# Side-chain swaps in an antibody Fv against a putative zinc protease domain

The starting design was an antibody Fv, with a heavy chain (HC) and a light chain (LC), modelled against a putative ATP-dependent zinc protease domain-containing protein from Gammaproteobacteria.

Target sequence: MFKVVGLCAGLLCTVTAGSMAQADEPRVVGWIEKGLILPEYTAVKIKVDSGALTSSMHAVNMEEFSHRGNDWVRYDVPVEDVDTGEQVTLHFERPVFRRILVRGAGGSERRPVVKMSICMGDQVYEEQFSLRDRGEMNYPVLIGRRTIAHIGLIDVSETFMHKPNCSQEQIDEERRRQQQREEEGADNETGETDDSQA

Starting design: VH: QVQLVQSGAEVKKPGASVKVSCKASGYKFVIKIANWVRQAPRQGLEWMGMIYTFNDNTRYAQKFKDRVTMTRDTSTSTVYMELSSLRSEDTAVYYCARARIFLSSSLILDYWGQGTLVTVSS VL: DIVMTQTPLSLSVTPGQPASISCRSSESLRLTPSSDLLYWYLHKPGQPPQLLIYLVSNRYSGVPDRFSGSGSGTDFTLKISRVEAEDVGVYYCMQDLNTPYTFGGGTKVEIK

Predicted complex (target, then binder):
């Protein structure tokens, strides 16, 4: 990851290029982890579900609207903050990134997909989340294979392997991205995609 | 009753340090994010910094960065603000405030302590 | 630093009359299409500051409906439709978009 080259200005190169960092092993996560919903910094339980392709966020009161010629959605994420025990409702407005079609026994369901960020361990993951009302769920965040591919491996015998510990700089950067999204509008895909098949 | 209770008034000499405590009291109340705000005599409110109590992340206003330290004791729901190298212009009432609601990343300061007067005089 | 400028610096208001306080930020406070990170606090004599309005226009629990907030971007207004004796104090706007979080200089409201 580090690209430090030796300093050669004015002399023959007598400085070895910076030390080679050891390659990191894939991160291993349990099938349940504590994470933060960013930039709100709200602690939640996250279910890691390799059976799902696209991650999902429990959302209610969803309302799609146009803003500056782009599709947006406002929605609420009601959660229990696992650090404080308080019931909180997070309010979001985000550009619709794309829409997915989920087919099941009872027919098809269309869901908007937005980009949202979570902190797991010491990393921030900006990921696609489909929005749906998941009812009385203990796990407002479900991460699927698209997101797992960016994190690493699941150990199905473990839970809570990592405490969230994202730096203040990482959290501040996520707020800046949110502000930038408002200024620039949606980063849309055309058409719908079918997530019914693994 | 849920409230934030701060330590008592202090008188200090220039060059000393002061450590103000802020304890949550009341059933199931916890301080997750604590902010410190001060008001010098005849001045407005001035934000000093904040602490996230679950991982000790801190954010300090640049003006105080070299002199302020914020810490926490999660087992007692208490946060602390220590200001070193005190000057006469640090004479102020110091408030702790809890951020409670995370609406669109907002830090809504809805519970405030009673304030702690720190007087710095020769 | 985001500078918050309040006008006027003080108001002397006849009881029952309206009051209006302006707050201007040196940068846009907008985070989403409907969220500008702008707050109003009231500091009454002998009390800690209290939250009145969050995110421009939302009254905090227990705040009377004679208080209203409006504005967007860099220009914001707090209005009191009928000033009462209990409204005396110093009003501060505040932003939490970027650190350091900053307050306006305050507007003192008093009864004539």
């Amino acid at each position: 990851m580090f690209k430090v080259v030796g300093l050669c200005a004015g002399l023959l190169c007598t400085v070895t290029a910076g030390s080679m960092a050891q390659a990191d092993e894939p991160r291993v996560v349990g099938w349940i982890e504590k994470g933060l919903i960013l930039p709100e910094y709200t602690a939640v339980k996250i279910k890691v579900d390799s059976g799902a392709l696209t991650s999902s966020m429990h959302a209610v009161n969803m309302e799609e609207f146009s803003h500056r010629g782009n599709d947006w959605v406002r929605y609420d994420v009601p959660v229990e903050d696992v650090d404080t025990g308080e019931q909180v409702t997070l309010h979001f407005e985000r550009p619709v990134f794309r829409r997915i079609l989920v087919r099941g026994a009872g027919g098809s369901e269309r869901r908007p997909v937005v980009k949202m960020s979570i902190c797991m361990g010491d990393q921030v993951y900006e990921e696609q989340f489909s929005l749906r009302d998941r009812g009385e769920m203990n796990y407002p965040v479900l991460i699927g294979r698209r997101t797992i591919a960016h994190i690493g491996l699941i150990d199905v015998s473990e839970t809570f392997m990592h405490k969230p510990n994202c730096s203040q700089e990482q959290i501040d950067e996520e707020r800046r991205r949110q502000q930038q999204r408002e200024e620039e509008g949606a980063d849309n895909e055309t058409g719908e995609t079918d997530d019914s098949q693994a | 009753q849920v409230q934030l209770v701060q330590s008592g008034a202090e008188v200090k000499k220039p060059g000393a340090s002061v450590k103000v405590s802020c304890k949550a009291s009341g059933y199931k109340f916890v301080i997750k994010i604590a902010n410190w705000v001060r008001q010098a005599p005849r001045q407005g409110l001035e934000w000093m910094g904040m602490i996230y109590t679950f991982n000790d992340n801190t954010r300090y206003a640049q003006k105080f960065k070299d002199r302020v330290t914020m810490t926490r004791d999660t087992s007692t729901s208490t946060v602390y603000m220590e200001l070193s190298s005190l000057r006469s212009e640090d004479t102020a009432v110091y408030y702790c405030a809890r951020a409670r609601i995370f609406l669109s990343s907002s830090l809504i300061l809805d519970y405030w302590g009673q304030g702690t007067l720190v007087t710095v005089s020769s | 630093d985001i500078v918050m400028t309040q006008t006027p610096l003080s108001l002397s208001v006849t009881p029952g009359q309206p009051a209006s306080i302006s707050c201007r930020s040196s940068e846009s406070l907008r985070l989403t299409p409907s969220s500008d990170l702008l707050y109003w606090y009231l500091h009454k004599p002998g009390q800690p500051p209290q939250l009145l309005i969050y995110l421009v226009s939302n009254r905090y629990s227990g705040v009377p409906d004679r208080f209203s907030g409006s504005g967007s971007g860099t220009d914001f207004t707090l209005k009191i439709s009928r000033v009462e004796a209990e409204d005396v104090g110093v009003y501060y706007c505040m932003q939490d978009l970027n650190t350091p979080y900053t307050f306006g200089g305050g507007t003192k409201v008093e009864i004539k």

All structures and outcomes here were computed, and none was confirmed by experiment. Numbering runs sequentially along each chain, without an antibody scheme. Binder residues carry HC or LC, and unprefixed residues belong to the target.

CDR-H2 gathered around the target's strand residue Y41, while HC K32 and HC R59 formed salt bridges with D81 and D172, respectively. CDR-L1 spanned strand and helix, with LC P33 nestled against F65, H67, W72, E93 and E182. Both CDR3 loops made backbone hydrogen bonds to the helical residue R175. This design was the first template, meaning the best design so far, from which each mutant was made and against which it was judged.

## LC L31N

Following LC L31N, the target was predicted to be bound far worse than by the template. The CDR-L1 leucine had rested against helical Q178 and Q179, whereas the asparagine mutant could not be placed reliably. A small polar amide probably failed to replace that packing, and the leucine stayed.

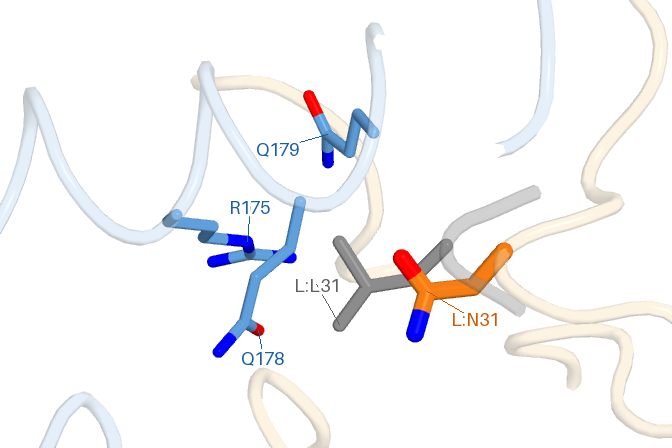
LC L31N is shown with the old side chain in gray, the new one in orange, and target R175, Q178 and Q179 in blue. These views use one predicted model apiece and draw its polar contacts as dashes; the text follows the consensus of the predictions, so the two can differ.

## HC I101R/LC L97F

HC I101R/LC L97F greatly improved predicted binding. In CDR-H3, the isoleucine had lacked a consistent partner. The arginine lay against E40, hydrogen-bonded to T42 and the Y41 backbone, and formed a salt bridge with D81, its length and positive charge suiting this acidic patch.

In CDR-L3, LC F97 packed against Q179, where the leucine had made a backbone hydrogen bond to R175. HC S105 also gained a hydrogen bond to R175. This mutant alone could not divide the credit between the swaps, and both entered the template.

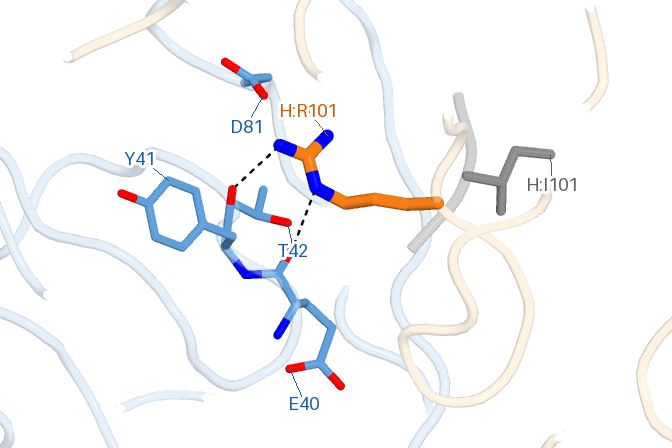
HC I101R is shown beside target E40, Y41, T42 and D81.

## LC P33Y

The modelled interaction of the LC P33Y mutant lost much of the template's strength. Proline had fitted against the aromatic cluster of F65, H67 and W72, and with tyrosine no dependable binding arrangement emerged. The larger ring was probably too bulky for that site. The template was unchanged.

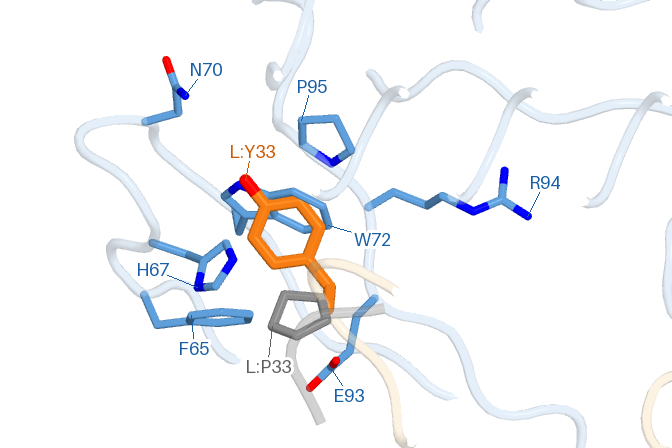
LC P33Y is laid onto the earlier design's pose, near target F65, H67, W72 and E93.

## HC R101I

After HC R101I, the binder showed a large loss in predicted affinity. The reversion removed the D81 salt bridge and the hydrogen bonds to Y41 and T42, and the Fv's placement became uncertain. Because LC F97 was still present, this mutant isolated the arginine as a major contributor, and the template kept it.

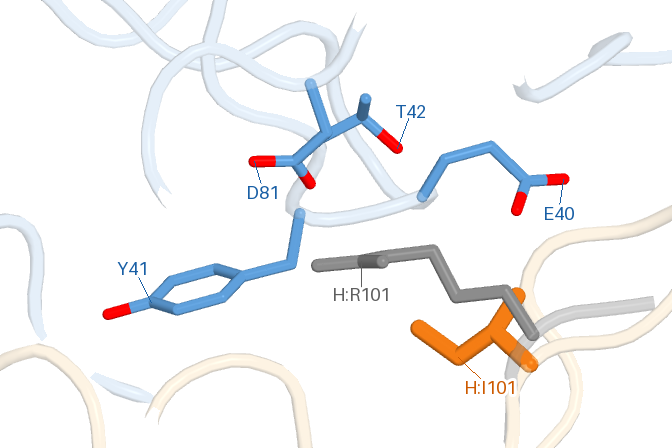
HC R101I is shown with target E40, Y41, T42 and D81.

## LC F97R

The binder bearing LC F97R was predicted to engage the target less tightly than the template did. Arginine preserved the packing against Q179 and even added a hydrogen bond to it, so the contacts did not explain the loss. A positive charge near R175 may have been unfavorable. Phenylalanine was retained.

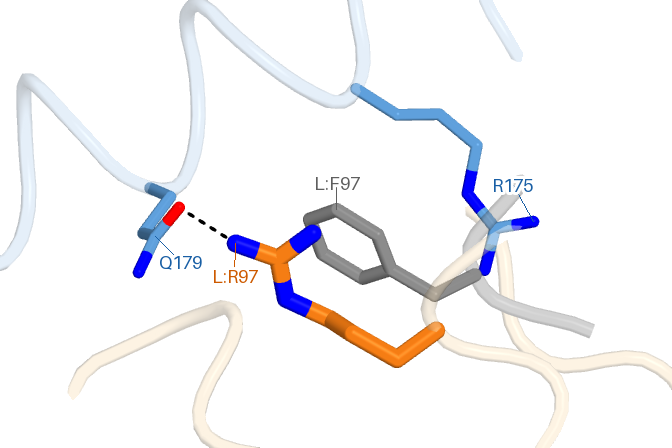
LC F97R is shown next to target R175 and Q179.

## HC R101L/LC N98D

With HC R101L/LC N98D, the target was expected to be held far more weakly than by the template. The arginine had bridged to D81 and LC N98 had leaned on D172, but the mutant had no trustworthy pose. Leucine could not form the bridge, and aspartate may have been repelled by D172, although the two effects were not separable here. Neither swap was kept.

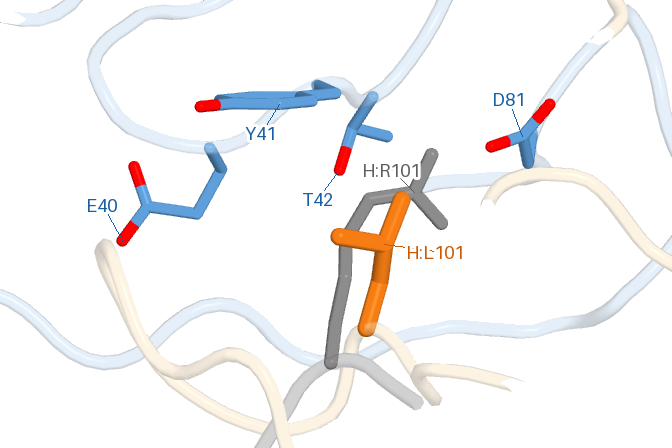
HC R101L is shown among target E40, Y41, T42 and D81.

## HC S104N/LC P33V

HC S104N/LC P33V made little difference to predicted binding. HC S104 had only grazed E40 and H91, and asparagine stayed similarly peripheral while also brushing R175. Valine preserved the proline's packing against F65, H67 and W72, exchanging that against E93 and E182 for a backbone hydrogen bond to E93. HC Y60 gained a backbone hydrogen bond to Q168.

The aromatic cluster thus seemed to accept another compact nonpolar residue, at least in this pairing. The template stayed as it was.

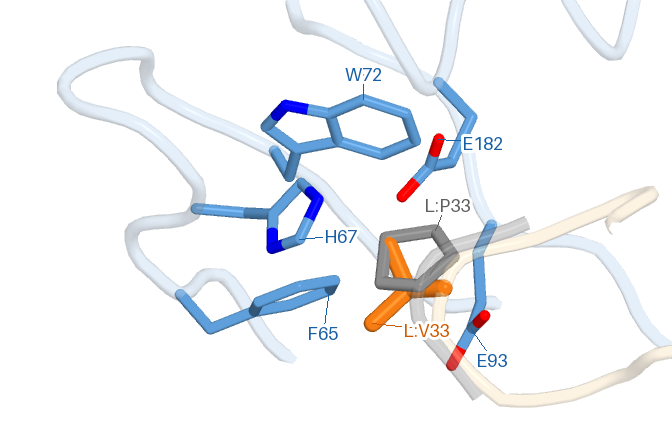
LC P33V is shown against target F65, H67, W72, E93 and E182.

## HC R101L

The computed interaction of the HC R101L mutant was far weaker than the template's. Without the arginine's bonds to Y41, T42 and D81, the complex could not be modelled with confidence. Leucine fared like isoleucine, suggesting that hydrophobic bulk was no substitute for charge and hydrogen bonding. This swap alone could also account for the earlier loss with LC N98D, leaving the aspartate's effect unknown. Arginine stayed.

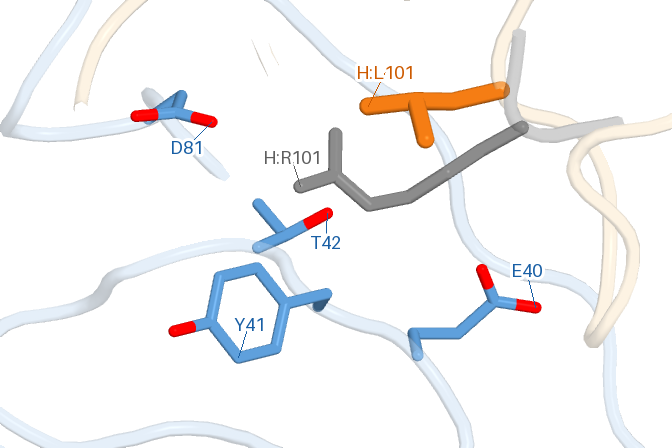
HC R101L is shown facing target E40, Y41, T42 and D81.

## HC R101N/HC S105D

After HC R101N/HC S105D, predicted affinity fell far below the template's. HC S105 had sat against P39 and E40 and hydrogen-bonded to R175, but no reliable pose remained for comparison. Asparagine, though polar, was neutral and probably too short to replace the arginine at D81, while aspartate may have put a like charge beside E40. Either could have contributed, and both were dropped.

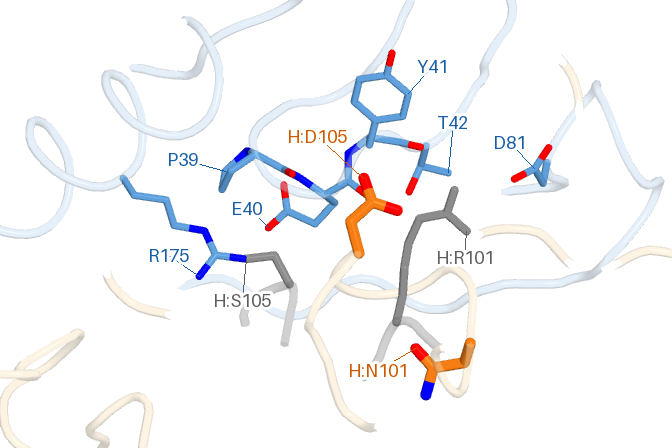
HC R101N/HC S105D is laid onto the earlier design's pose, with target P39, E40, Y41, T42, D81 and R175.

## HC N55S/LC T32K

The binder carrying HC N55S/LC T32K was modelled as engaging far less tightly than the template. HC N55 had only skimmed Y41 and N165, whereas LC T32 had packed against E93 and hydrogen-bonded to it. The mutant's position on the target was unresolved. Lysine might seem a natural partner for glutamate, but it may have been too long for this close contact. Neither swap was tested alone or carried forward.

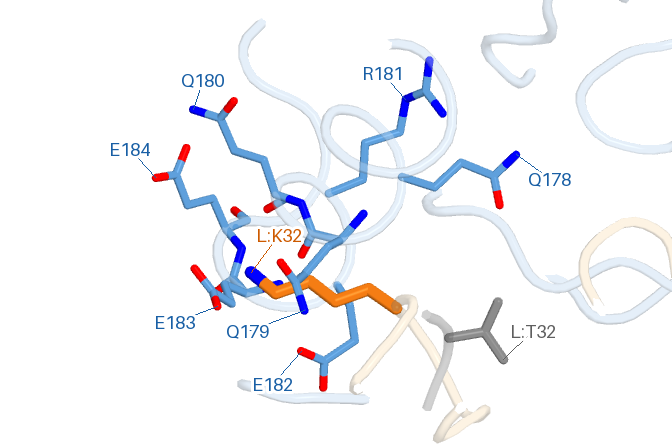
LC T32K is laid onto the earlier design's pose, beside target Q178 through E184.

## LC L31Y/LC T32S

Following LC L31Y/LC T32S, the target was predicted to be bound better than by the template. The leucine had by then been resting on R175 and Q178. Tyrosine kept those contacts, reached the loop residue P39 and added a backbone hydrogen bond to Q178. Serine retained the threonine's hydrogen bond to E93 without its packing, and HC S105 lost a hydrogen bond to R175.

A ring spanning helix and loop plausibly helped, though its share was not isolated. Both swaps joined the template.

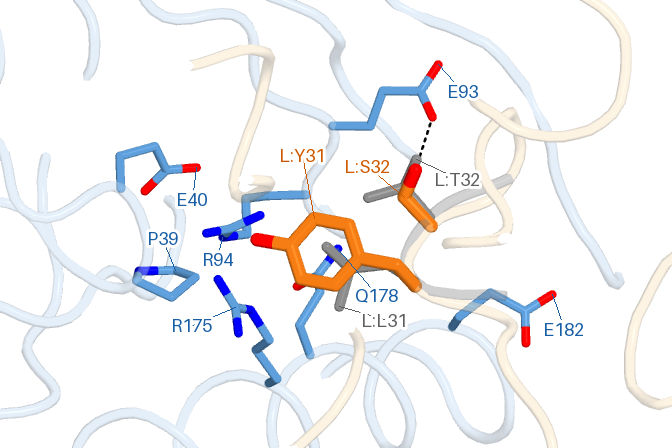
LC L31Y/LC T32S is shown with target P39, E40, E93, R175 and Q178.

## LC Y31H/LC P33Y

LC Y31H/LC P33Y severely impaired predicted binding. The Fv adopted a different pose, in which histidine lay against R176 instead of P39, R175 and Q178. LC Y33 found no lasting contact to replace the proline's seat on the aromatic cluster. Since LC P33Y had already been damaging alone, the histidine's own cost was unclear. The pair was discarded.

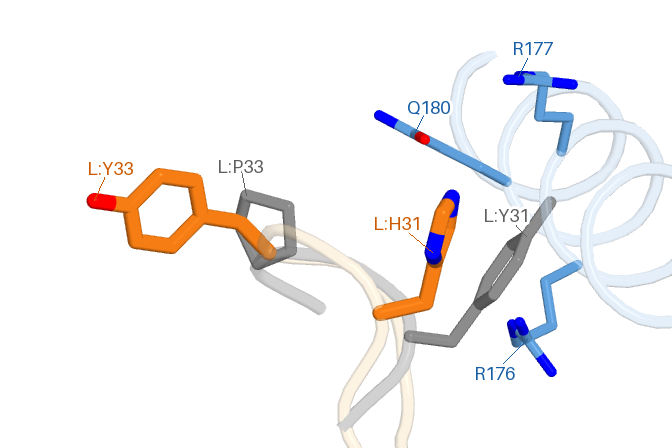
LC Y31H/LC P33Y is shown with the old binder laid onto the new pose, near target R176, R177 and Q180.

## LC N98H

The modelled interaction of the LC N98H mutant kept roughly the template's strength. Histidine packed against helical D172 just as asparagine had, and found no new partner. The two polar side chains appeared interchangeable here, and the template kept asparagine.

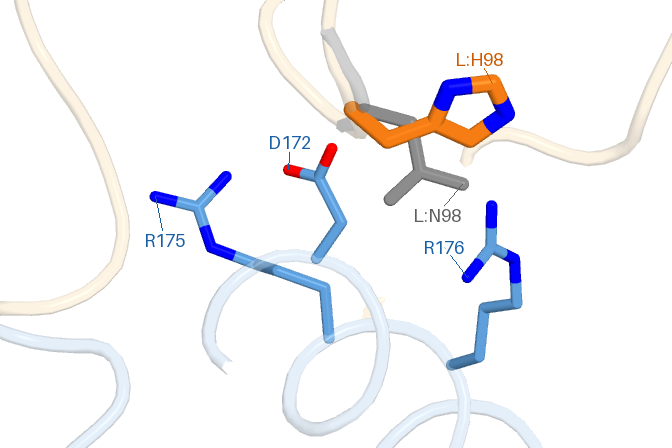
LC N98H is shown alongside target D172, R175 and R176.

## LC Y31W

After LC Y31W, the binder showed a steep drop in computed affinity. Tryptophan still lay on R175 and Q178 but lost the P39 contact and the backbone hydrogen bond to Q178. LC S28 and LC R30 lost their backbone bonds to Q179, and LC F97 no longer packed against R175.

A salt bridge from HC R59 to D172 and packing of HC S104 against F92 did not compensate. The larger ring probably disturbed the seating of CDR-L1 along the helix, and tyrosine stayed.

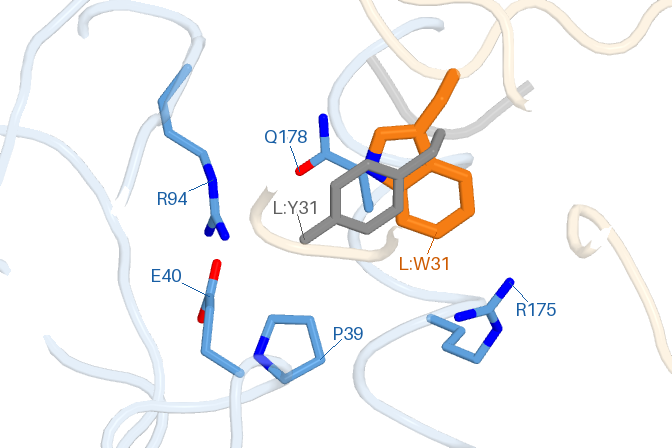
LC Y31W is shown amid target P39, E40, R94, R175 and Q178.

## HC R101L/LC Y31L

The binder bearing HC R101L/LC Y31L was expected to grip the target far less tightly than the template did. HC L101 merely brushed E40, with the D81 salt bridge gone. LC L31 kept the helix contacts but missed P39. The pose shifted, and HC F54 and HC N55 lost their hold on Y41. Removal of the arginine may have been enough to explain the result, so the tyrosine's value was not isolated. Neither swap was kept.

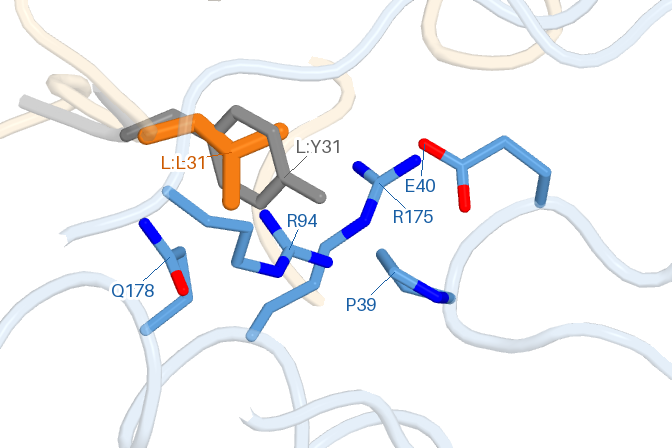
LC Y31L is shown with target P39, E40, R94, R175 and Q178.

## HC S104F/LC L29T

With HC S104F/LC L29T, the target was predicted to be bound about as well as by the template. Phenylalanine spread over H91, F92 and E93, where serine had scarcely reached E40. Threonine, like the leucine before it, only grazed Q179. HC S105 regained its hydrogen bond to R175, and LC S32 packed against E93. Why the added contacts brought no gain was not evident, and the template was unchanged.

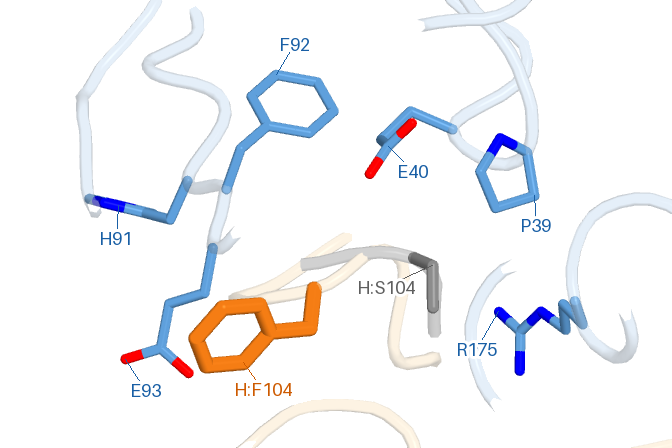
HC S104F is shown near target E40, H91, F92 and E93.

## LC N98L

LC N98L improved predicted binding. Leucine kept the packing against D172 and extended it to R176, one helical turn away, while LC F97 gave up its own contact with R176. A nonpolar side chain probably suited the aliphatic stems of these charged residues better than asparagine or histidine had. The swap entered the template.

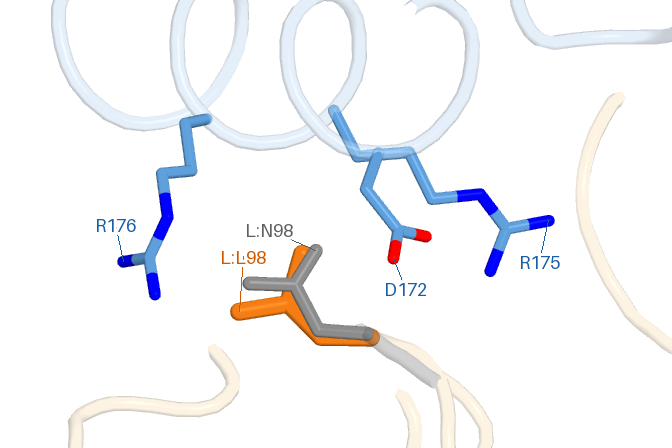
LC N98L is shown against target D172, R175 and R176.

## The design with HC I101R/LC L31Y/LC T32S/LC L97F/LC N98L

The best design overall carried these five swaps. It was predicted to bind far better than the starting design, and its interface was modelled with confidence.

Final design: VH: QVQLVQSGAEVKKPGASVKVSCKASGYKFVIKIANWVRQAPRQGLEWMGMIYTFNDNTRYAQKFKDRVTMTRDTSTSTVYMELSSLRSEDTAVYYCARARRFLSSSLILDYWGQGTLVTVSS VL: DIVMTQTPLSLSVTPGQPASISCRSSESLRYSPSSDLLYWYLHKPGQPPQLLIYLVSNRYSGVPDRFSGSGSGTDFTLKISRVEAEDVGVYYCMQDFLTPYTFGGGTKVEIK

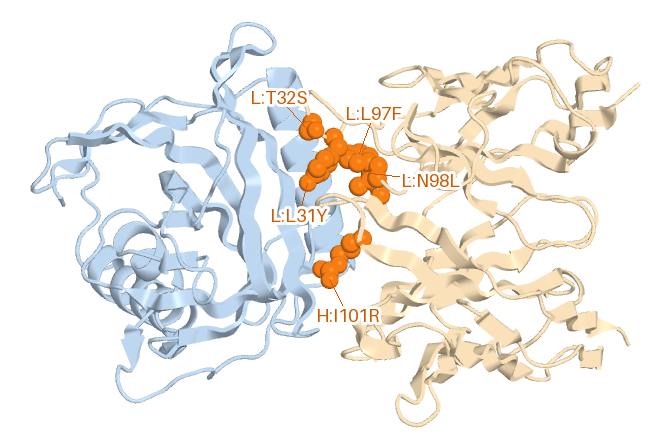
The whole final complex is shown with the target in pale blue, the binder in pale orange, and the side chains that differ from the start as orange spheres.

## What the target wanted from a binder

The predictions most clearly favored arginine at HC 101, where a long, positive hydrogen-bond donor reached D81, T42 and the Y41 backbone. Every mutant that replaced it fared far worse.

In CDR-L1, they favored a close fit. LC 33 suited a compact nonpolar residue, proline or apparently valine, against F65, H67 and W72. Tyrosine at LC 31, which in the final model also hydrogen-bonded to E40, did best alongside a small hydroxyl side chain at LC 32 facing E93. In CDR-L3, they favored hydrophobic packing along the polar helix, with phenylalanine at LC 97 and leucine at LC 98. CDR-H2 still surrounded Y41 but was little explored, while HC 104 and LC 29 tolerated paired swaps without benefit.

The predictions argued against asparagine or tryptophan at LC 31, tyrosine at LC 33 and arginine at LC 97. Lysine at LC 32 and aspartate at HC 105 or LC 98 remained suspect, having appeared only alongside other swaps. Extra contacts alone were a poor guide to predicted affinity, which seemed to depend more on matching each side chain's size and charge to its site.